Mutations in a minibinder against bleomycin resistance protein

The target is bleomycin resistance protein from Actinomycetes.

Target sequence: MPKPQLFPSVIYRDFDTGAAFLAELGFVEVLVVRDESDPTRVEHSQFRWRDNGGLMAGSVRPDSEHAKESRVGTGGVYLVVDTDAEVDRVHARALAAGGTSIREPEDMDYGGRGSTVRDPEGNEWSIGSYPGE

Starting binder sequence: RSVLEEMIEKMDIAKEFFQDTRPIEEVKARIKRFMDNNSVNDKSANIRFLRGELKEFEKERDRSDLFSEEWNRYDALVAAHRQAIQRLQR

Here is the predicted structure of the unmutated complex.
Amino acid sequence: MPKPQLFPSVIYRDFDTGAAFLAELGFVEVLVVRDESDPTRVEHSQFRWRDNGGLMAGSVRPDSEHAKESRVGTGGVYLVVDTDAEVDRVHARALAAGGTSIREPEDMDYGGRGSTVRDPEGNEWSIGSYPGE
Amino acid sequence: RSVLEEMIEKMDIAKEFFQDTRPIEEVKARIKRFMDNNSVNDKSANIRFLRGELKEFEKERDRSDLFSEEWNRYDALVAAHRQAIQRLQR
């Protein structure tokens, strides 16, 4: 599989809830490195999106510029899925997993179908069947 | 499997995200050489080795551009070393 050349970073207060939401969107967990003194905290993780997308996530770290509290809820990207029907299914799964609809699934003027959900910690994820140019 | 062997396994998984795997391969080689010359049951020696490495990688991470590939490689190494030290201290 190709190595990712672009991977956003996402910071969670509650990593396990965040990771469960990512799984419902369609991310596949590859690696999780937990803090041993508090195993609810994750220092480093790697997720894949389909064949070539990557994501890194971790727990909030108050003394870290990249993981400080103000970075919670500031993440999210556009996620490509194969079909219009999958846009609706992902949106429904995201809501069932505790997400909030920001934009209901709809057909897009430029082609395909799109929706936007907010995860439990405020990251906004767009899901679309339009593959880009 | 020992703490250091598990650490190497995690590094093998983590490196697949990075274009340049040589820095991770070099760290793995250092850990393997340490294991060749030291008992896995000597917790004090293992912790001292890992703390020395951790300090180096924290410094290099902090000197790297935030979120660059180099930064992310060092951050993964920092996370792995911290976890290994914690396991040995239990």

All structures and outcomes here come from a structure prediction model, not from measurement, and real binding may differ.

The first mutant is E16→D, in helix 1 of the binder, where the glutamate only grazes target K3 and P4. With E16→D in place, predicted binding is weaker than for the starting design. The model cannot place this mutant reliably, and such light contacts do not explain the loss. Aspartate is a poorer helix former, which may matter. The starting sequence remains the working design.

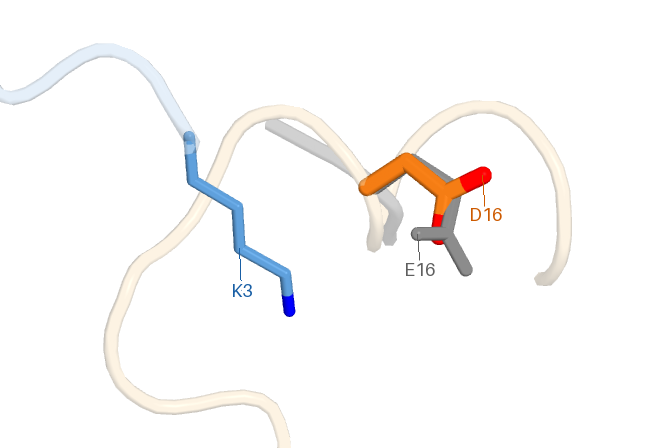
E16→D near target K3, with the old side chain in gray, the new one in orange and target residues in blue. In every panel, a dashed line is a polar contact in that particular model; some don't hold up in repeat predictions, and the text doesn't count them.

Q83→F changes a helix 4 residue that lies against target V33 and E36 and hydrogen bonds to E36 and the backbone of R34. With Q83→F in place, the binder is predicted to underperform the working design by a wide margin. No dependable binding mode emerges. A phenyl ring cannot replace the amide's hydrogen bonds, which is the likely cost.

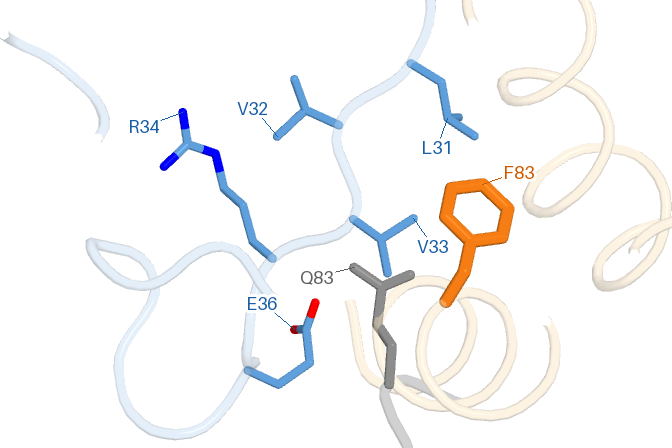
Q83→F laid onto the earlier design's pose, with target L31, V32, V33, R34 and E36.

L66→N sits in the binder loop before helix 4, where leucine rests on target H66. The predicted verdict on binding is steady. Asparagine only brushes target E65 and H66, so the leucine's hydrophobic contact seems to contribute little. The working design keeps L66.

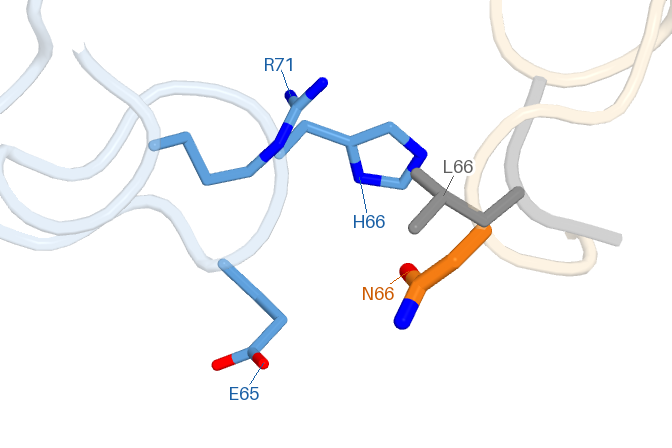
L66→N with target E65, H66 and R71.

F67→Y adds a hydroxyl to the neighboring loop residue, whose ring contacts target S9, H66 and R71. With F67→Y in place, predicted binding is far weaker than for the working design. The complex is too uncertain to show where the hydroxyl goes, and the old contacts offer no clear reason for so large an effect. F67 stays.

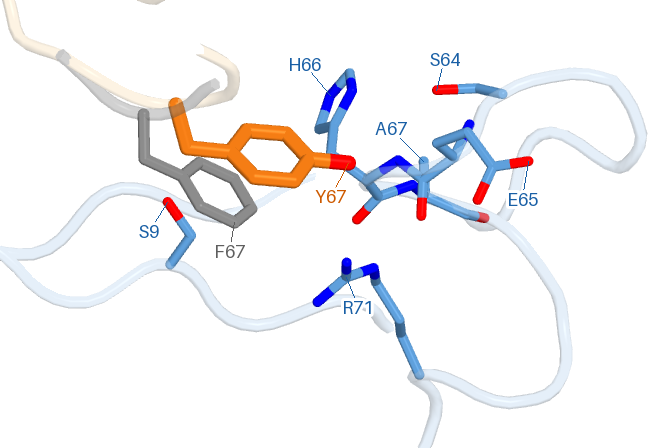
F67→Y laid onto the earlier design's pose, with target S9, H66, R71 and nearby residues.

A14→E is in helix 1, where the alanine's backbone hydrogen bonds to target Q46. The mutant is predicted to fall far behind the working design, and its position on the target is unresolved. Glutamate has the same backbone groups, so the trouble probably lies in fitting a longer, charged side chain where the helix runs close to the target. It is dropped.

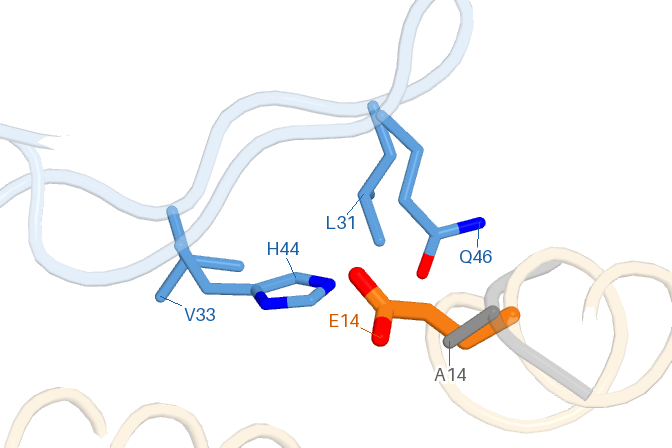
A14→E laid onto the earlier design's pose, with target L31, V33, H44 and Q46.

F17→M changes a helix 1 residue that sits among target P4, Q46, F47, R48, G54 and M56. The computed verdict is much improved binding. Methionine keeps P4, Q46, R48 and G54, gives up F47 and M56, and reaches target F7. Elsewhere, binder D75 gains a hydrogen bond to target H44. A flexible hydrophobic chain may fit this site better than a rigid ring and let the rest of the binder settle. F17→M enters the working design.

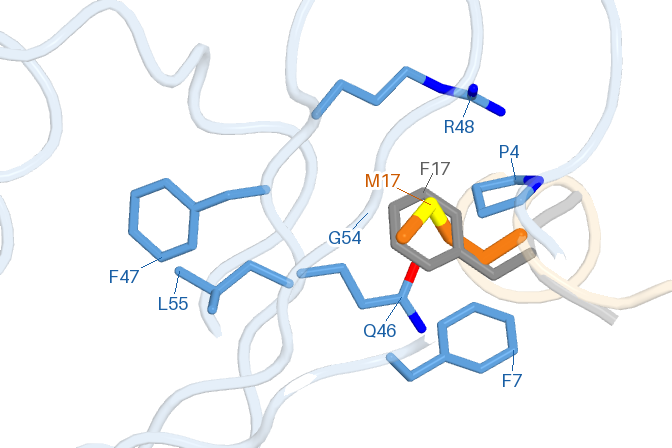
F17→M with target P4, F7, Q46, F47, R48, G54 and L55.

F18→M makes the same exchange in the loop just after helix 1. F18 leans on target M56 and hydrogen bonds through its backbone to target K3. With F18→M in place, binding is expected to be much weaker than for the working design. The model finds no convincing arrangement of the pair. Methionine is still hydrophobic, so the ring's shape or bulk probably matters here, and F18 stays.

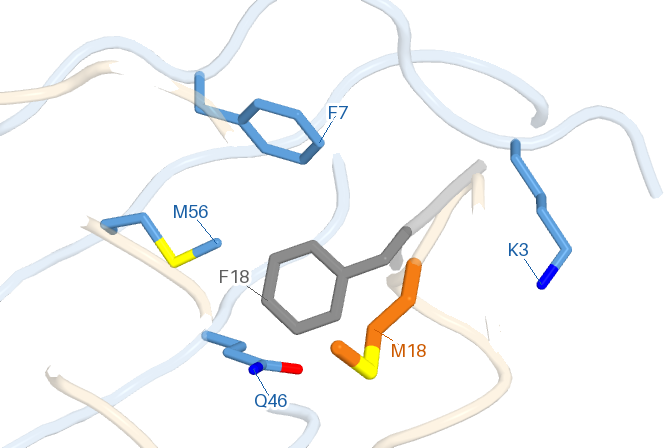
F18→M laid onto the earlier design's pose, with target K3, F7, Q46 and M56.

E69→M is in helix 4, where the glutamate makes only glancing contact with target F7. With E69→M in place, the binder is predicted to match the working design. Methionine lies more fully against F7, while binder Q19 loses its hydrogen bond to the backbone of target P4. The two changes may offset each other. The mutation is not carried forward.

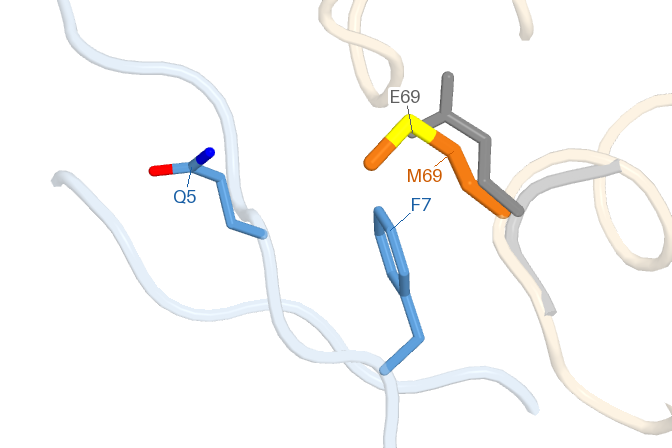
E69→M with target Q5 and F7.

F67→Y now goes into the design carrying M17, where F67 still contacts target S9, H66 and R71. The predicted verdict is improved binding. Tyrosine keeps the contacts with S9 and H66 and hydrogen bonds to R71, while binder M17 loses touch with target G54. The hydroxyl plausibly helps by giving the arginine a polar partner. Yet the same mutation fared much worse alongside F17, so its benefit appears to depend on the rest of the interface, perhaps on how M17 seats the binder. The working design becomes F17→M/F67→Y.

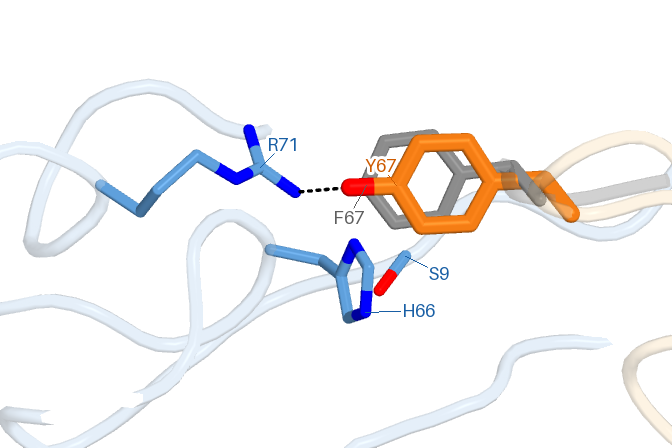
F67→Y with target S9, H66 and R71.

M11→L changes a helix 1 residue with no consistent target contact. With M11→L in place, predicted binding is far weaker than for the working design, and the binder's placement becomes uncertain. Interface contacts cannot account for this. The branched leucine may disturb the binder's own packing. M11 stays.

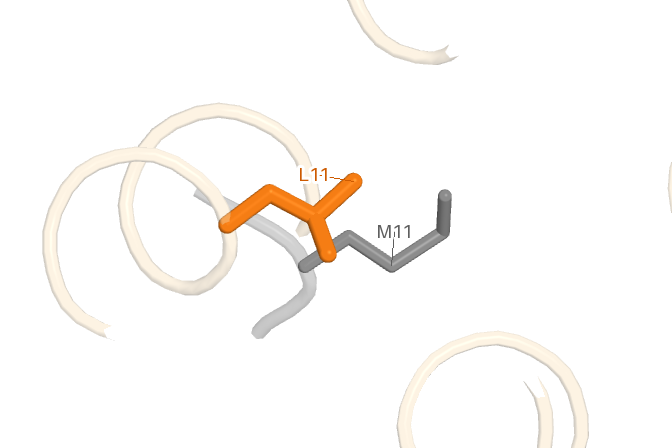
M11→L, with no target residue close enough to be drawn.

L66→Y puts an aromatic ring at the loop position that rests on target H66. The binder is predicted to do far worse than the working design. There is no trustworthy complex to inspect. Since the smaller asparagine was tolerated in the starting design, excess bulk is a likelier cause than polarity. L66 stays.

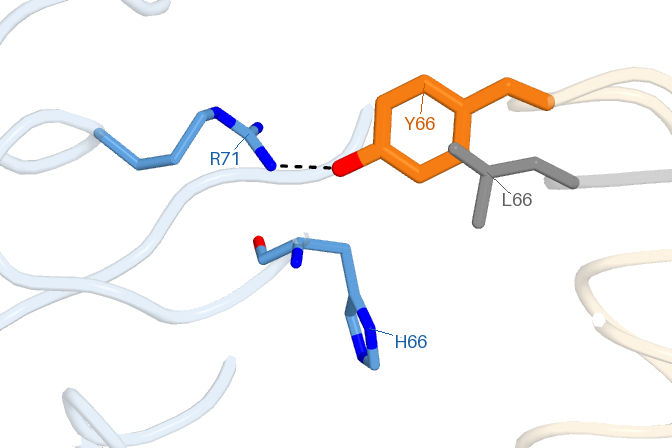
L66→Y with target H66 and R71.

F18→E replaces a ring that now contacts both target F7 and M56, with its backbone still bonded to K3. The computed verdict is much worsened binding. The mutant has no well-defined position on the target. A carboxylate is a poor partner for this hydrophobic patch and, like methionine, probably cannot stand in for the ring. It is dropped.

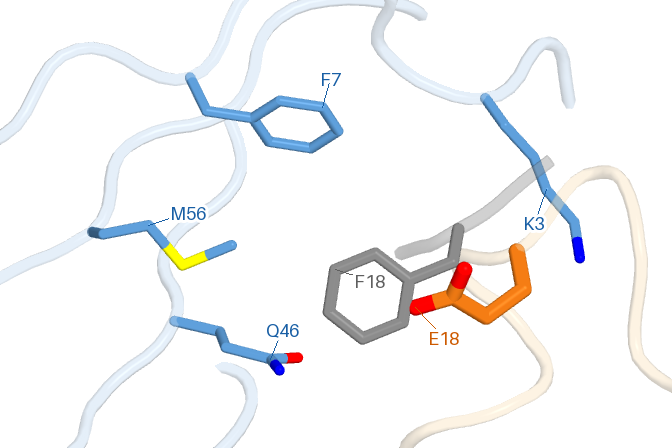
F18→E laid onto the earlier design's pose, with target K3, F7, Q46 and M56.

Q83→D changes the glutamine that touches target V33 and hydrogen bonds to E36 and the R34 backbone. With Q83→D in place, binding is expected to be far weaker than for the working design. The model does not settle on a pose. Aspartate is shorter, cannot donate hydrogen bonds from its side chain, and would bring negative charge toward E36. Taken with phenylalanine, this suggests that the site needs glutamine's reach and donor group, so Q83 stays.

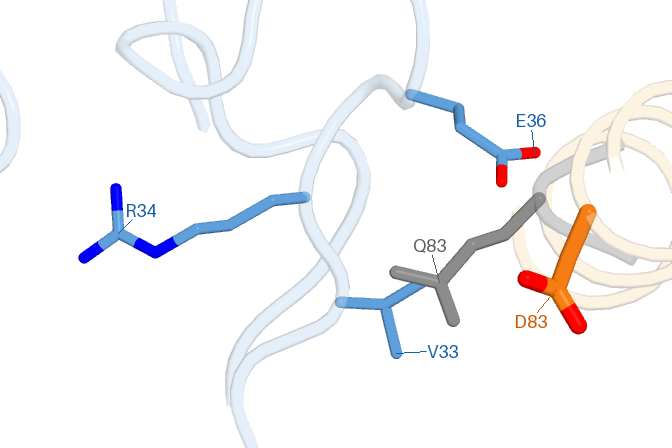
Q83→D with target V33, R34 and E36.

R87→M lies one turn further along helix 4, where arginine runs alongside target E36 and forms a salt bridge with it. The mutant is predicted to underperform the working design badly, with no reliable docked arrangement. Methionine can mimic the arginine's hydrocarbon stretch but not its charge, so the missing salt bridge is the probable cause. R87 stays.

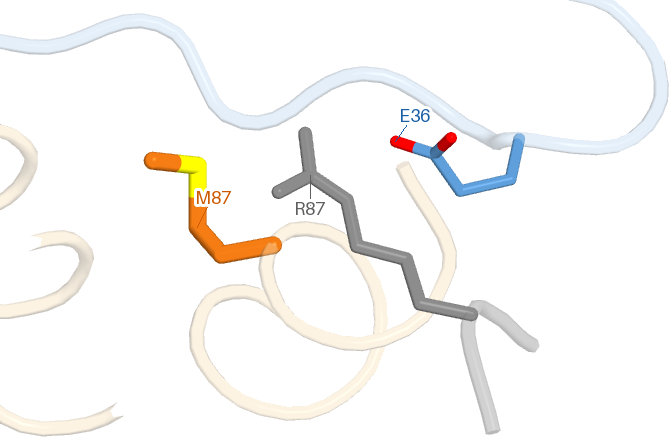
R87→M laid onto the earlier design's pose, with target E36.

R90→D changes the binder's C-terminal residue. It formed a salt bridge with target E36 in the starting design but now only skims E36 and S37. The predicted verdict is much worsened binding. The complex is poorly defined, and so faint a contact hardly explains that. Charge reversal beside the acidic target loop of D35 and E36 may cause repulsion even without close contact. R90 stays.

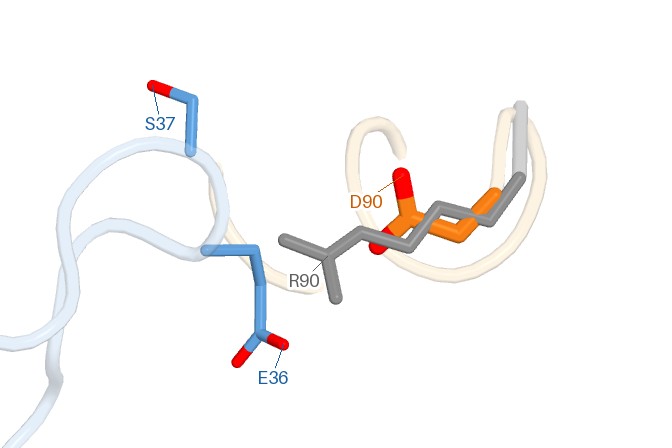
R90→D laid onto the earlier design's pose, with target E36 and S37.

M17→W changes the methionine nestled among target P4, F7, Q46 and R48. With M17→W in place, predicted binding is much weaker than for the working design. The model cannot dock it with confidence. Both aromatic residues tried here trail methionine, which suggests a site too confined or awkwardly shaped for a large, rigid ring. M17 stays.

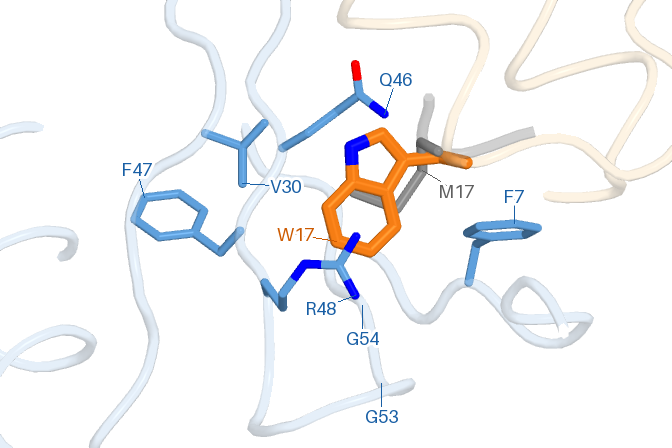
M17→W with target F7, V30, Q46, F47, R48, G53 and G54.

A80→I is in helix 4, where alanine is just within reach of target V33. With A80→I in place, the binder is predicted to outperform the working design. Isoleucine also meets V33 only lightly, so the contacts do not explain the gain. The larger hydrophobic side chain may fill a little space near V33 or steady the binder's helices. The working design becomes F17→M/F67→Y/A80→I.

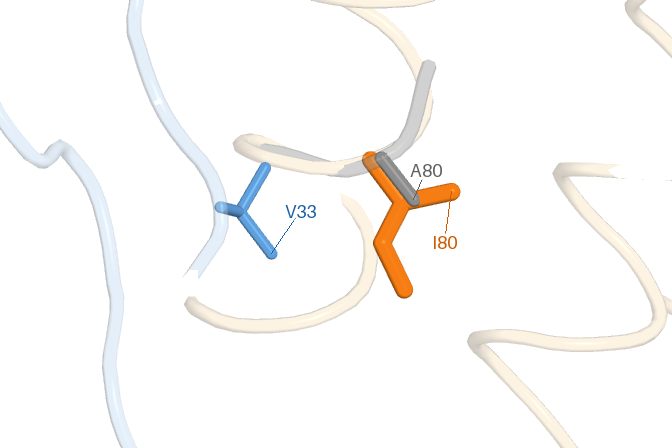
A80→I with target V33.

E69→F replaces the helix 4 glutamate, which by now lies against target F7. The computed verdict is worsened binding. The ring contacts target Q5 and F7, and binder D75 gains a salt bridge with target R61, but binder I13 loses target V30. The rigid ring may shift the binder at the expense of helix 1. As with methionine, extra hydrophobic surface here brings no net benefit, and E69 stays.

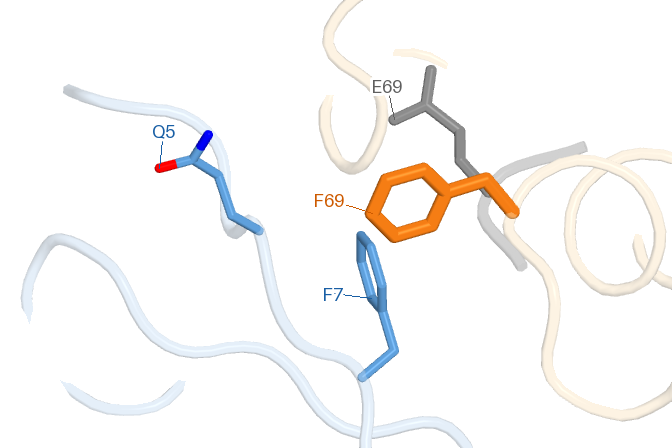
E69→F with target Q5 and F7.

F18→N puts a small polar side chain in place of the ring that contacts target F7 and M56, at the position whose backbone bonds to K3. With F18→N in place, predicted binding is weaker than for the working design. The backbone bond survives, but the contacts with F7 and M56 vanish. Binder I13 also loses target L31, and M17 loses P4 and R48, while D75 gains packing against target H44 and a salt bridge with target R61. The ring therefore seems to help hold the neighboring part of helix 1 on the target, consistent with the losses for methionine and glutamate. F18 stays.

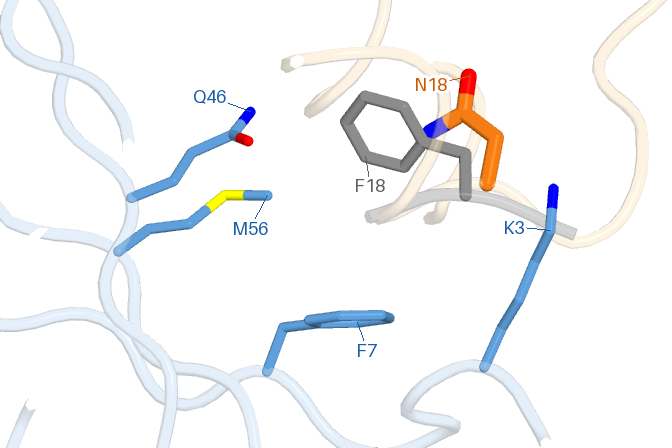
F18→N with target K3, F7, Q46 and M56.

The best design overall is F17→M/F67→Y/A80→I, which is predicted to bind far better than the starting design and has a confidently modelled interface.

Final binder sequence: RSVLEEMIEKMDIAKEMFQDTRPIEEVKARIKRFMDNNSVNDKSANIRFLRGELKEFEKERDRSDLYSEEWNRYDALVAIHRQAIQRLQR

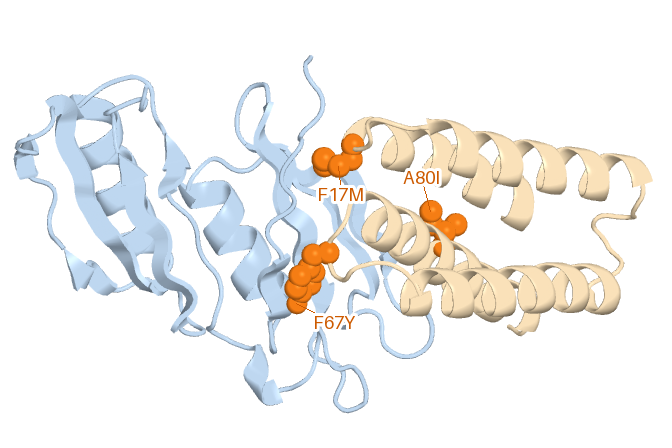
The final complex, with the target in pale blue, the binder in pale orange and the side chains that differ from the start as orange spheres.

The predictions favor a binder that covers the target's hydrophobic patch with closely fitted side chains. Binder position 17 does best with flexible methionine against target P4, F7, Q46 and R48, and position 18 with phenylalanine against target F7 and M56. Binder K10 and I13 extend this surface over target L31, with I13 also on V30, though neither was varied. At target S9 and H66, the predictions favor tyrosine at binder position 67, but only with M17 present. Its hydrogen bond to target R71 does not persist in the final model, so that explanation remains tentative.

Around the target's acidic loop, the predictions favor hydrogen bond donors and positive charge: Q83 for E36 and the R34 backbone, R87 for the salt bridge with E36, and R90 nearby. Isoleucine is preferred to alanine at binder position 80, near target V33. Helix 4 also holds target H44 through D75, E43 through R82, and D35 and E36 through Q86, all untested by mutation.

The predictions argue against aromatic rings at binder positions 17, 66, 69 and 83, acidic residues at 14, 18, 83 and 90, and loss of the ring at 18 or the charge at 87. Asparagine at 66 and methionine at 69 are tolerated without gain. Even the conservative M11→L and E16→D weaken predicted binding, so having little contact with the target does not make a position safe to change.